Student: The target is a bacterial HEPN domain-containing protein: MKHATDAALDQLDALLILLRQIEGLREKKRGTFYRRSSAFLHFHEDPKGLFADLRYPDDWHRFPVNTEAEQNALVTAARDLLQSLQATQSTRRTA

The starting binder is an antibody Fv: VH: QITLKESGPTLVKPTQTLTLTCTVSGFSLRGKELHWIRQPPGKALEWLGVINNPDYTDYNAAFMSRLTITKDNSKNQVVLTMNNMDPVDTATYYCARQDFITLSFAYWGQGTLVTVSS VL: DIQMTQSPSSLSASVGDRVTITCKASQDISNDLAWYQQKPGKAPKLLIYDANKRHTGVPDRFSGSGYGTDFTFTISSLQPEDIATYFCQQSYYFIVTFGQGTKLEIK

In silico complex, binder last:
Amino acid sequence: MKHATDAALDQLDALLILLRQIEGLREKKRGTFYRRSSAFLHFHEDPKGLFADLRYPDDWHRFPVNTEAEQNALVTAARDLLQSLQATQSTRRTA
Amino acid sequence: QITLKESGPTLVKPTQTLTLTCTVSGFSLRGKELHWIRQPPGKALEWLGVINNPDYTDYNAAFMSRLTITKDNSKNQVVLTMNNMDPVDTATYYCARQDFITLSFAYWGQGTLVTVSS
Amino acid sequence: DIQMTQSPSSLSASVGDRVTITCKASQDISNDLAWYQQKPGKAPKLLIYDANKRHTGVPDRFSGSGYGTDFTFTISSLQPEDIATYFCQQSYYFIVTFGQGTKLEIK
């Protein structure tokens, strides 16, 4: 498993377009998305396929992204995670 | 109890390579963002870089050409390597853990002063 | 890189005074602003995160406010142990950056 090359990212062009539309994420390097100042989502390639790593509070979680259904599941997971992190920050604001 | 401690040489000659080690206890390094931040005497803090996963690092572009951060989870250590040291690199060097949700730094090492002089 | 500009650079006040320090970001950073206390020879201590939330164990006299580019840190009633340098930090954009600090002294 290694970081996705430009060739691998070319296969994910439609997914990258969807991710660029997510409010709260910024793409600093091609295929690497940040939440605020911290890396949040990036891609890996492996002989078994293409994968995305998404940063949850406990650790990175790995998602396959080889099919449209898998790519849509990643987009949904990323949006849901961002909403959850926003809710957690709002709860912490009451001190 | 969460602790971080920087260790390494306190005096380095110009052009030499600095190696500093941050040893952690009270938490697992796995999946945690460990940062190196330095403070020249009397000046603002400067962010150097971060390591999360052994194969994922980000560096301040001003230092990127001579900076390497590595991580050994089995030793609870993060290592900073900085090549071609110059007197302007004289600073207190800190390691710090970033909170993933707030992105603030609640946990710092005590810092180590590194002097670069002939 | 985001520039964080603090004012004043130094400040002298009496015990019991209300102290106000400001931090201005060169770009909109939402509420992603932290305040730290640093005493000579010591590591920074986190006081405020998310612009206005006190870190665990931080006394109520410390508070923060602001959103966007203009942020304020306040000590409502200065205590002798509050002698330190205070600085802000943004984490909204990559390359975490810090203000240059405000040195606080007691008259």

How does it sit?

Tutor: Every structure and outcome here is computed, not measured. H: and L: mark the antibody's heavy and light chains, each numbered sequentially; unprefixed residues are the target's.

In CDR-H3, H:Phe100 nestles among Phe40, Arg55, Tyr56, Pro57 and Leu85, while the loop's backbone hydrogen-bonds to Arg35 and Arg36. L:Asp32 and L:Asp50 form salt bridges with Arg36, as does H:Glu33 with Arg55. CDR-H2 meets Tyr34 and Trp60, and CDR-L3 lies against Arg26 and Lys28.

Student: What does H:K32S/L:I29V/L:K53N do?

Tutor: It ranks about level, so the parent, our best design so far, stays. L:Asn53 trades the lysine's hydrogen bonds to the Gln89 and Ser90 backbone for contact with Arg93. The other two positions have little or no target contact either way.

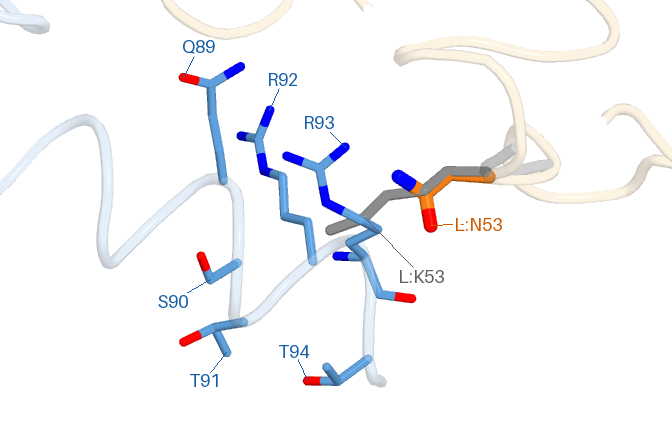
L:K53N near Gln89, Ser90 and Arg93, with the old side chain gray, the new one orange and target residues blue. The close-ups each come from a single predicted structure, whose polar contacts are dashed; only those that persist from model to model count as bonds in the text.

Student: And H:N53H, in CDR-H2?

Tutor: This mutant is superior by the score and becomes the parent. The asparagine has no steady partner, whereas histidine rests against Trp60 and Asp53, hydrogen-bonds to Asp53, and bonds to His42 through its backbone. A polar ring plausibly suits this aromatic and acidic patch, though the H:Asp99 salt bridge to Arg92 is lost.

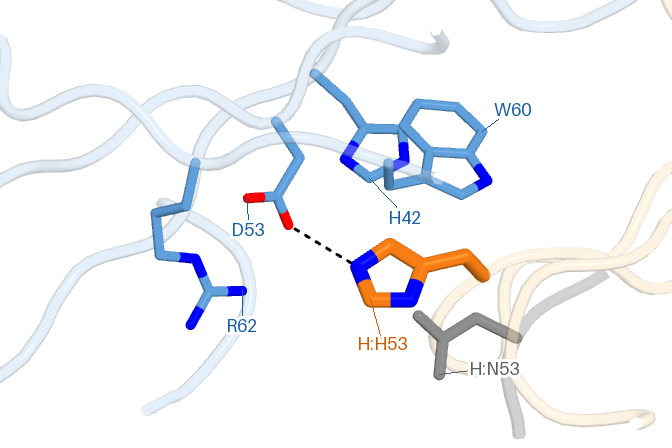
H:N53H with His42, Asp53 and Trp60.

Student: How about H:Y56H/H:L103S/L:F94L?

Tutor: The combination is computed to be favorable, and all three carry forward. H:His56 hydrogen-bonds to Tyr34, where the parent's tyrosine meets His3 and His42. H:Ser103 only grazes Arg36, on which the leucine leans. L:Leu94 exchanges ring contacts with Lys28 and Tyr34 for a backbone hydrogen bond to Lys28 and contact with Ser37. This mutant alone cannot apportion the credit.

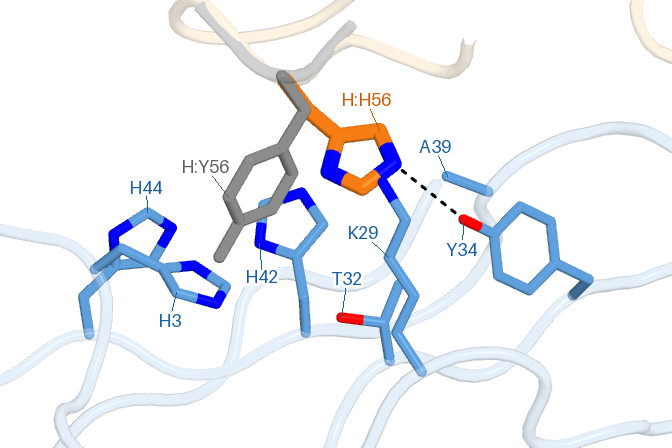
H:Y56H with His3, Tyr34 and His42.

Student: What happens with L:K53R, in CDR-L2?

Tutor: It is predicted to be harmless but no help, and is not kept. Arginine preserves the charge, loses the hydrogen bond to the Gln89 backbone and just brushes that region, suggesting the bond matters little.

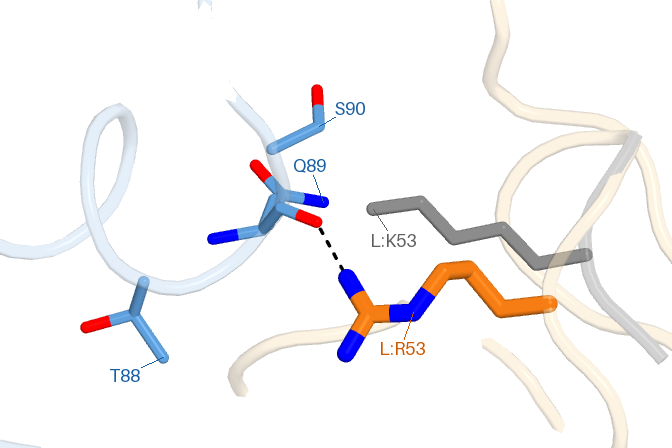
L:K53R beside Thr88, Gln89 and Ser90.

Student: And L:Y93D, in CDR-L3?

Tutor: The ranking hardly moves, so the parent stands. Aspartate gains a salt bridge with Lys28 but gives up the tyrosine's contact with Arg26, and L:Ser91 loses a hydrogen bond to Ser37. These may cancel.

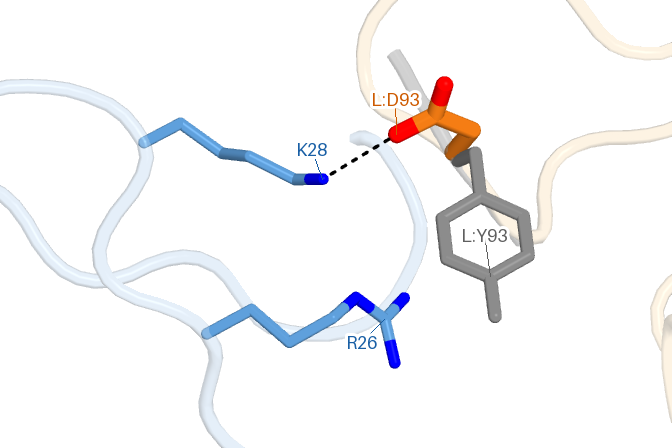
L:Y93D with Arg26 and Lys28.

Student: What about H:P54N?

Tutor: It ranks lower and is dropped. Asparagine keeps proline's contact with His44 and adds a hydrogen bond there, but neighboring H:His53 loses its backbone bond to His42. Proline's rigidity may hold CDR-H2 in a useful shape.

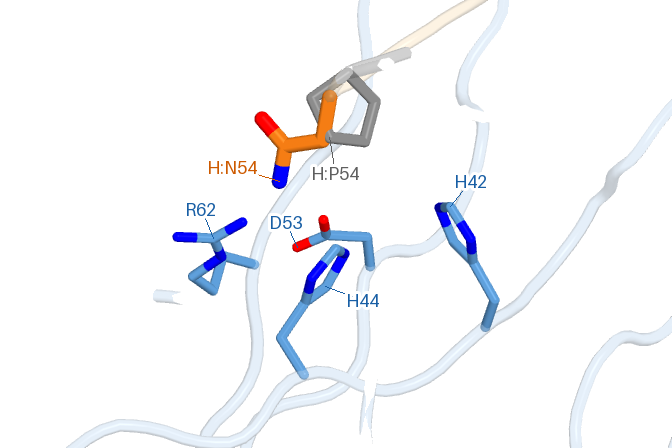
H:P54N near His42 and His44.

Student: How does H:F100H/H:I101Y/L:Y93F fare?

Tutor: It is far inferior by the score and is discarded. In the parent, H:Phe100 fits against Phe40, Arg55 and Leu85, H:Ile101 against Thr88 and Gln89, and L:Tyr93 against Arg26. The mutant cannot be placed reliably, so there are no new contacts to compare. A more polar ring and a bulkier neighbor might spoil the fit of CDR-H3, but no single mutation can be blamed.

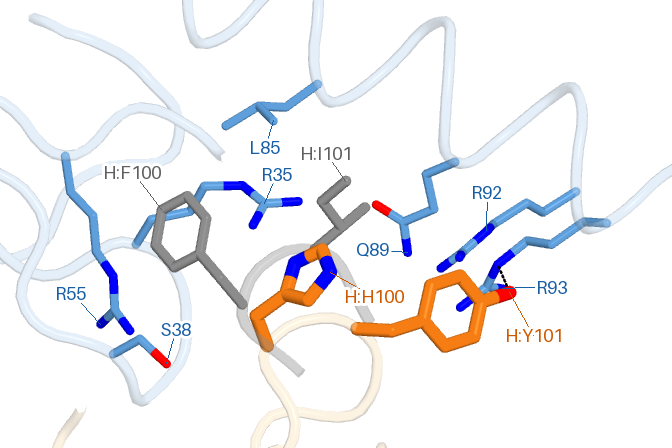
H:F100H/H:I101Y with Arg35, Arg55, Leu85 and Gln89.

Student: And L:K53S?

Tutor: It is computed to be neutral, leaving the parent in place. Serine loses the bond to the Gln89 backbone and only skims Arg92, again suggesting a tolerant position.

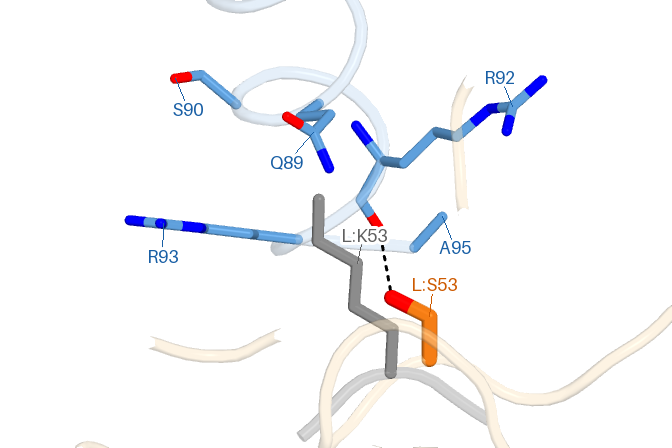
L:K53S near Gln89 and Arg92.

Student: What does H:D58L do?

Tutor: This mutant is expected to be a much weaker binder, so aspartate stays. Leucine touches Tyr34 and Lys28 but cannot reproduce the salt bridge to Lys29 or the hydrogen bond to Tyr34. H:His53, H:Pro54 and H:His56 lose contacts too, so the carboxylate probably helps anchor all of CDR-H2.

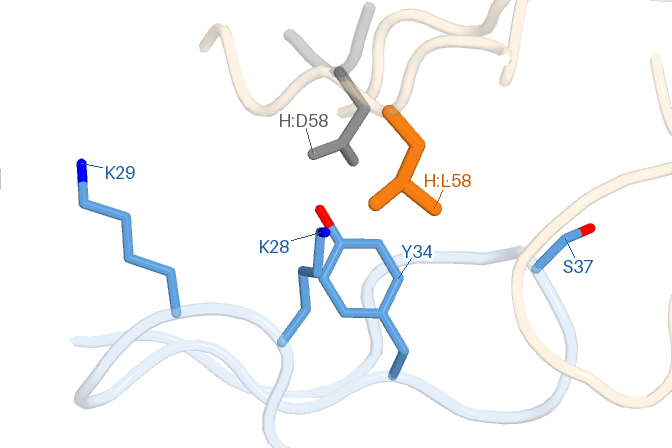
H:D58L with Lys28, Lys29 and Tyr34.

Student: And next door, H:T57Y?

Tutor: It is predicted to be harmful and is set aside. Threonine's backbone hydrogen-bonds to Lys29, which tyrosine scarcely reaches, and H:His53 loses interactions with His42, Asp53 and Trp60. The larger side chain may shift the loop.

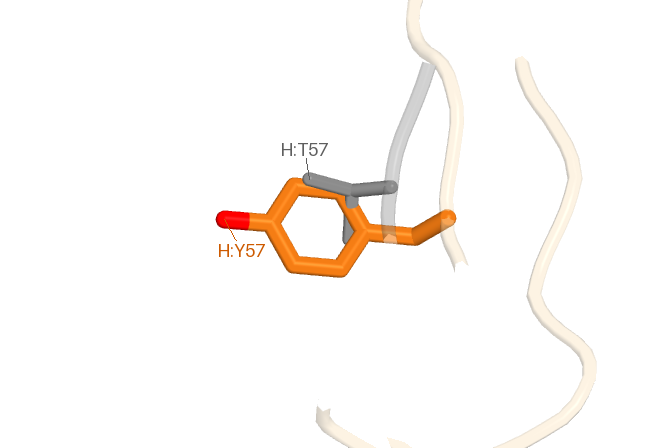
H:T57Y, with no target residue close enough to draw.

Student: What about L:L94F, restoring the starting residue?

Tutor: The reversal is computed to be unfavorable, so leucine remains. Phenylalanine spreads across Arg26, Glu27, Lys28 and Tyr34, but lacks the backbone bond to Lys28, and L:Tyr93 comes off Arg26. This isolates one of the three mutations adopted together: leucine contributes, perhaps by letting the backbone settle against the target's strand.

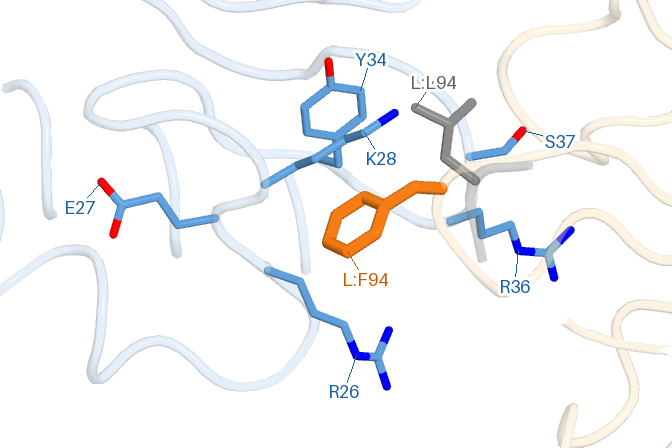
L:L94F with Arg26, Glu27, Lys28 and Tyr34.

Student: How does L:Y92D compare?

Tutor: It roughly ties with the parent and is not adopted. The backbone bond to Arg26 survives, while a salt bridge replaces the ring's contact with that arginine. Either pairing seems to serve.

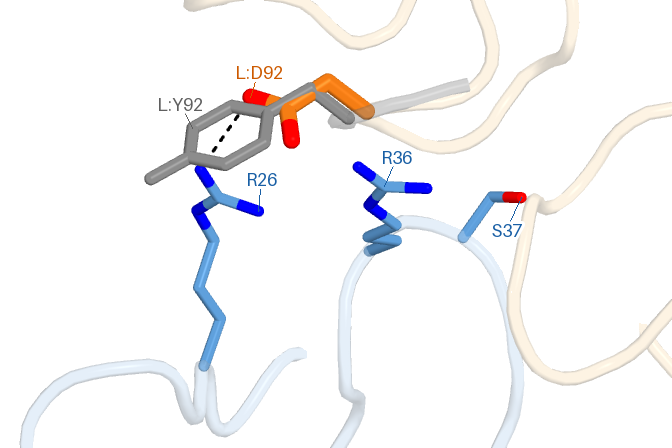
L:Y92D near Arg26, Arg36 and Ser37.

Student: And L:N31F, in CDR-L1?

Tutor: It is predicted to be helpful, giving a new parent. Asparagine only grazes Arg36, whereas phenylalanine lies against Gln89 on a target helix. Covering that surface may explain the gain, although contacts also shift elsewhere: H:Ser103 gains a hydrogen bond to Ser37, and L:Ser91 loses one to Ser37 while gaining one to Arg36.

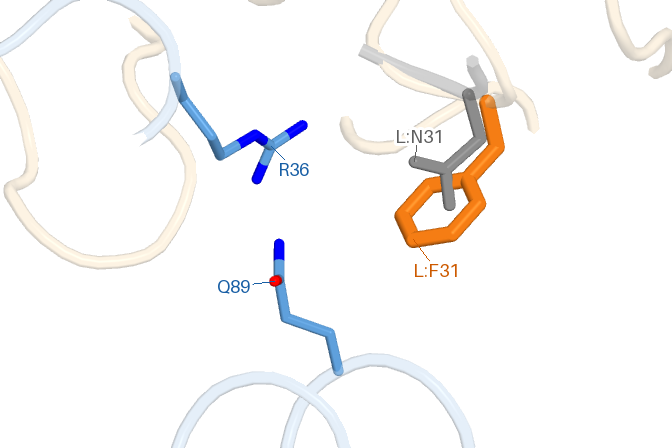
L:N31F with Arg36 and Gln89.

Student: What happens with L:Y92F?

Tutor: By the score it is about equal, so tyrosine stays. Phenylalanine retains the ring contact and backbone bond with Arg26, losing only the hydroxyl's hydrogen bond, which appears dispensable.

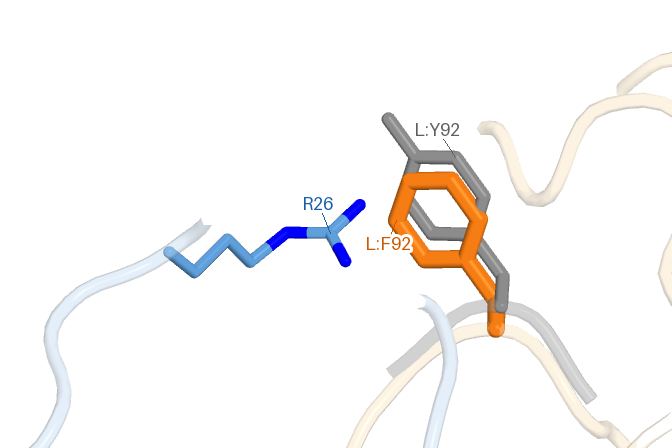
L:Y92F beside Arg26.

Student: And H:E33F/L:K53D/L:L94T?

Tutor: That mutant ranks far lower and is not kept. H:Phe33 touches Ser38, Ala39, Arg55 and Trp60 but forfeits the salt bridge to Arg55. L:Asp53 swaps hydrogen bonds to the target backbone for a salt bridge with Arg92, and L:Thr94 keeps Tyr34 but loses Lys28 and Ser37. H:His53 also loses its hydrogen bonds. Removing the charged partner of Arg55 is a plausible cause, though the mutations are not separated.

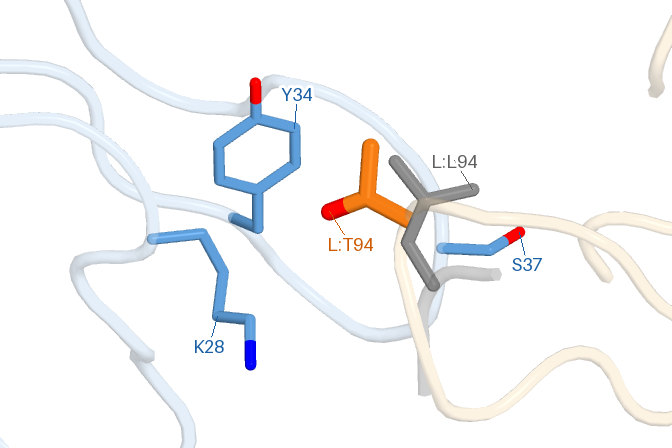
L:L94T with Lys28, Tyr34 and Ser37.

Student: Which design is best overall?

Tutor: The one carrying H:N53H/H:Y56H/H:L103S/L:N31F/L:F94L, which ranks far higher than the start and has a confidently predicted interface: VH: QITLKESGPTLVKPTQTLTLTCTVSGFSLRGKELHWIRQPPGKALEWLGVINHPDHTDYNAAFMSRLTITKDNSKNQVVLTMNNMDPVDTATYYCARQDFITSSFAYWGQGTLVTVSS VL: DIQMTQSPSSLSASVGDRVTITCKASQDISFDLAWYQQKPGKAPKLLIYDANKRHTGVPDRFSGSGYGTDFTFTISSLQPEDIATYFCQQSYYLIVTFGQGTKLEIK

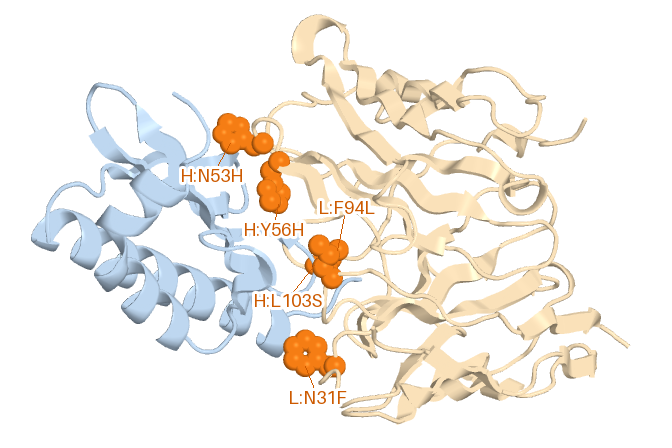
The whole final complex, target pale blue and binder pale orange, with side chains that differ from the start as orange spheres.

Student: So what does this target want from a binder?

Tutor: The predictions favor acidic side chains facing its basic ones: H:Asp58 at Lys29, H:Glu33 at Arg55, and L:Asp32 and L:Asp50 at Arg36. Of these, only H:Asp58 is tested alone, and new salt bridges from L:Asp92 or L:Asp93 bring no clear gain. They also favor a polar ring, H:His53, by Asp53 and Trp60, supported by rigid H:Pro54 and compact H:Thr57, along with aromatic L:Phe31 against Gln89 and aliphatic L:Leu94 by Lys28. Hydrophobic H:Phe100 and H:Ile101 look worth keeping, though they are only mutated in a group. L:Lys53 and L:Tyr92 tolerate several replacements.

They disfavor removing the H:Asp58 charge, enlarging H:Thr57 or L:Leu94 to an aromatic, and changes that cost H:His53 its hydrogen bonds, even when the new side chain gains contacts of its own.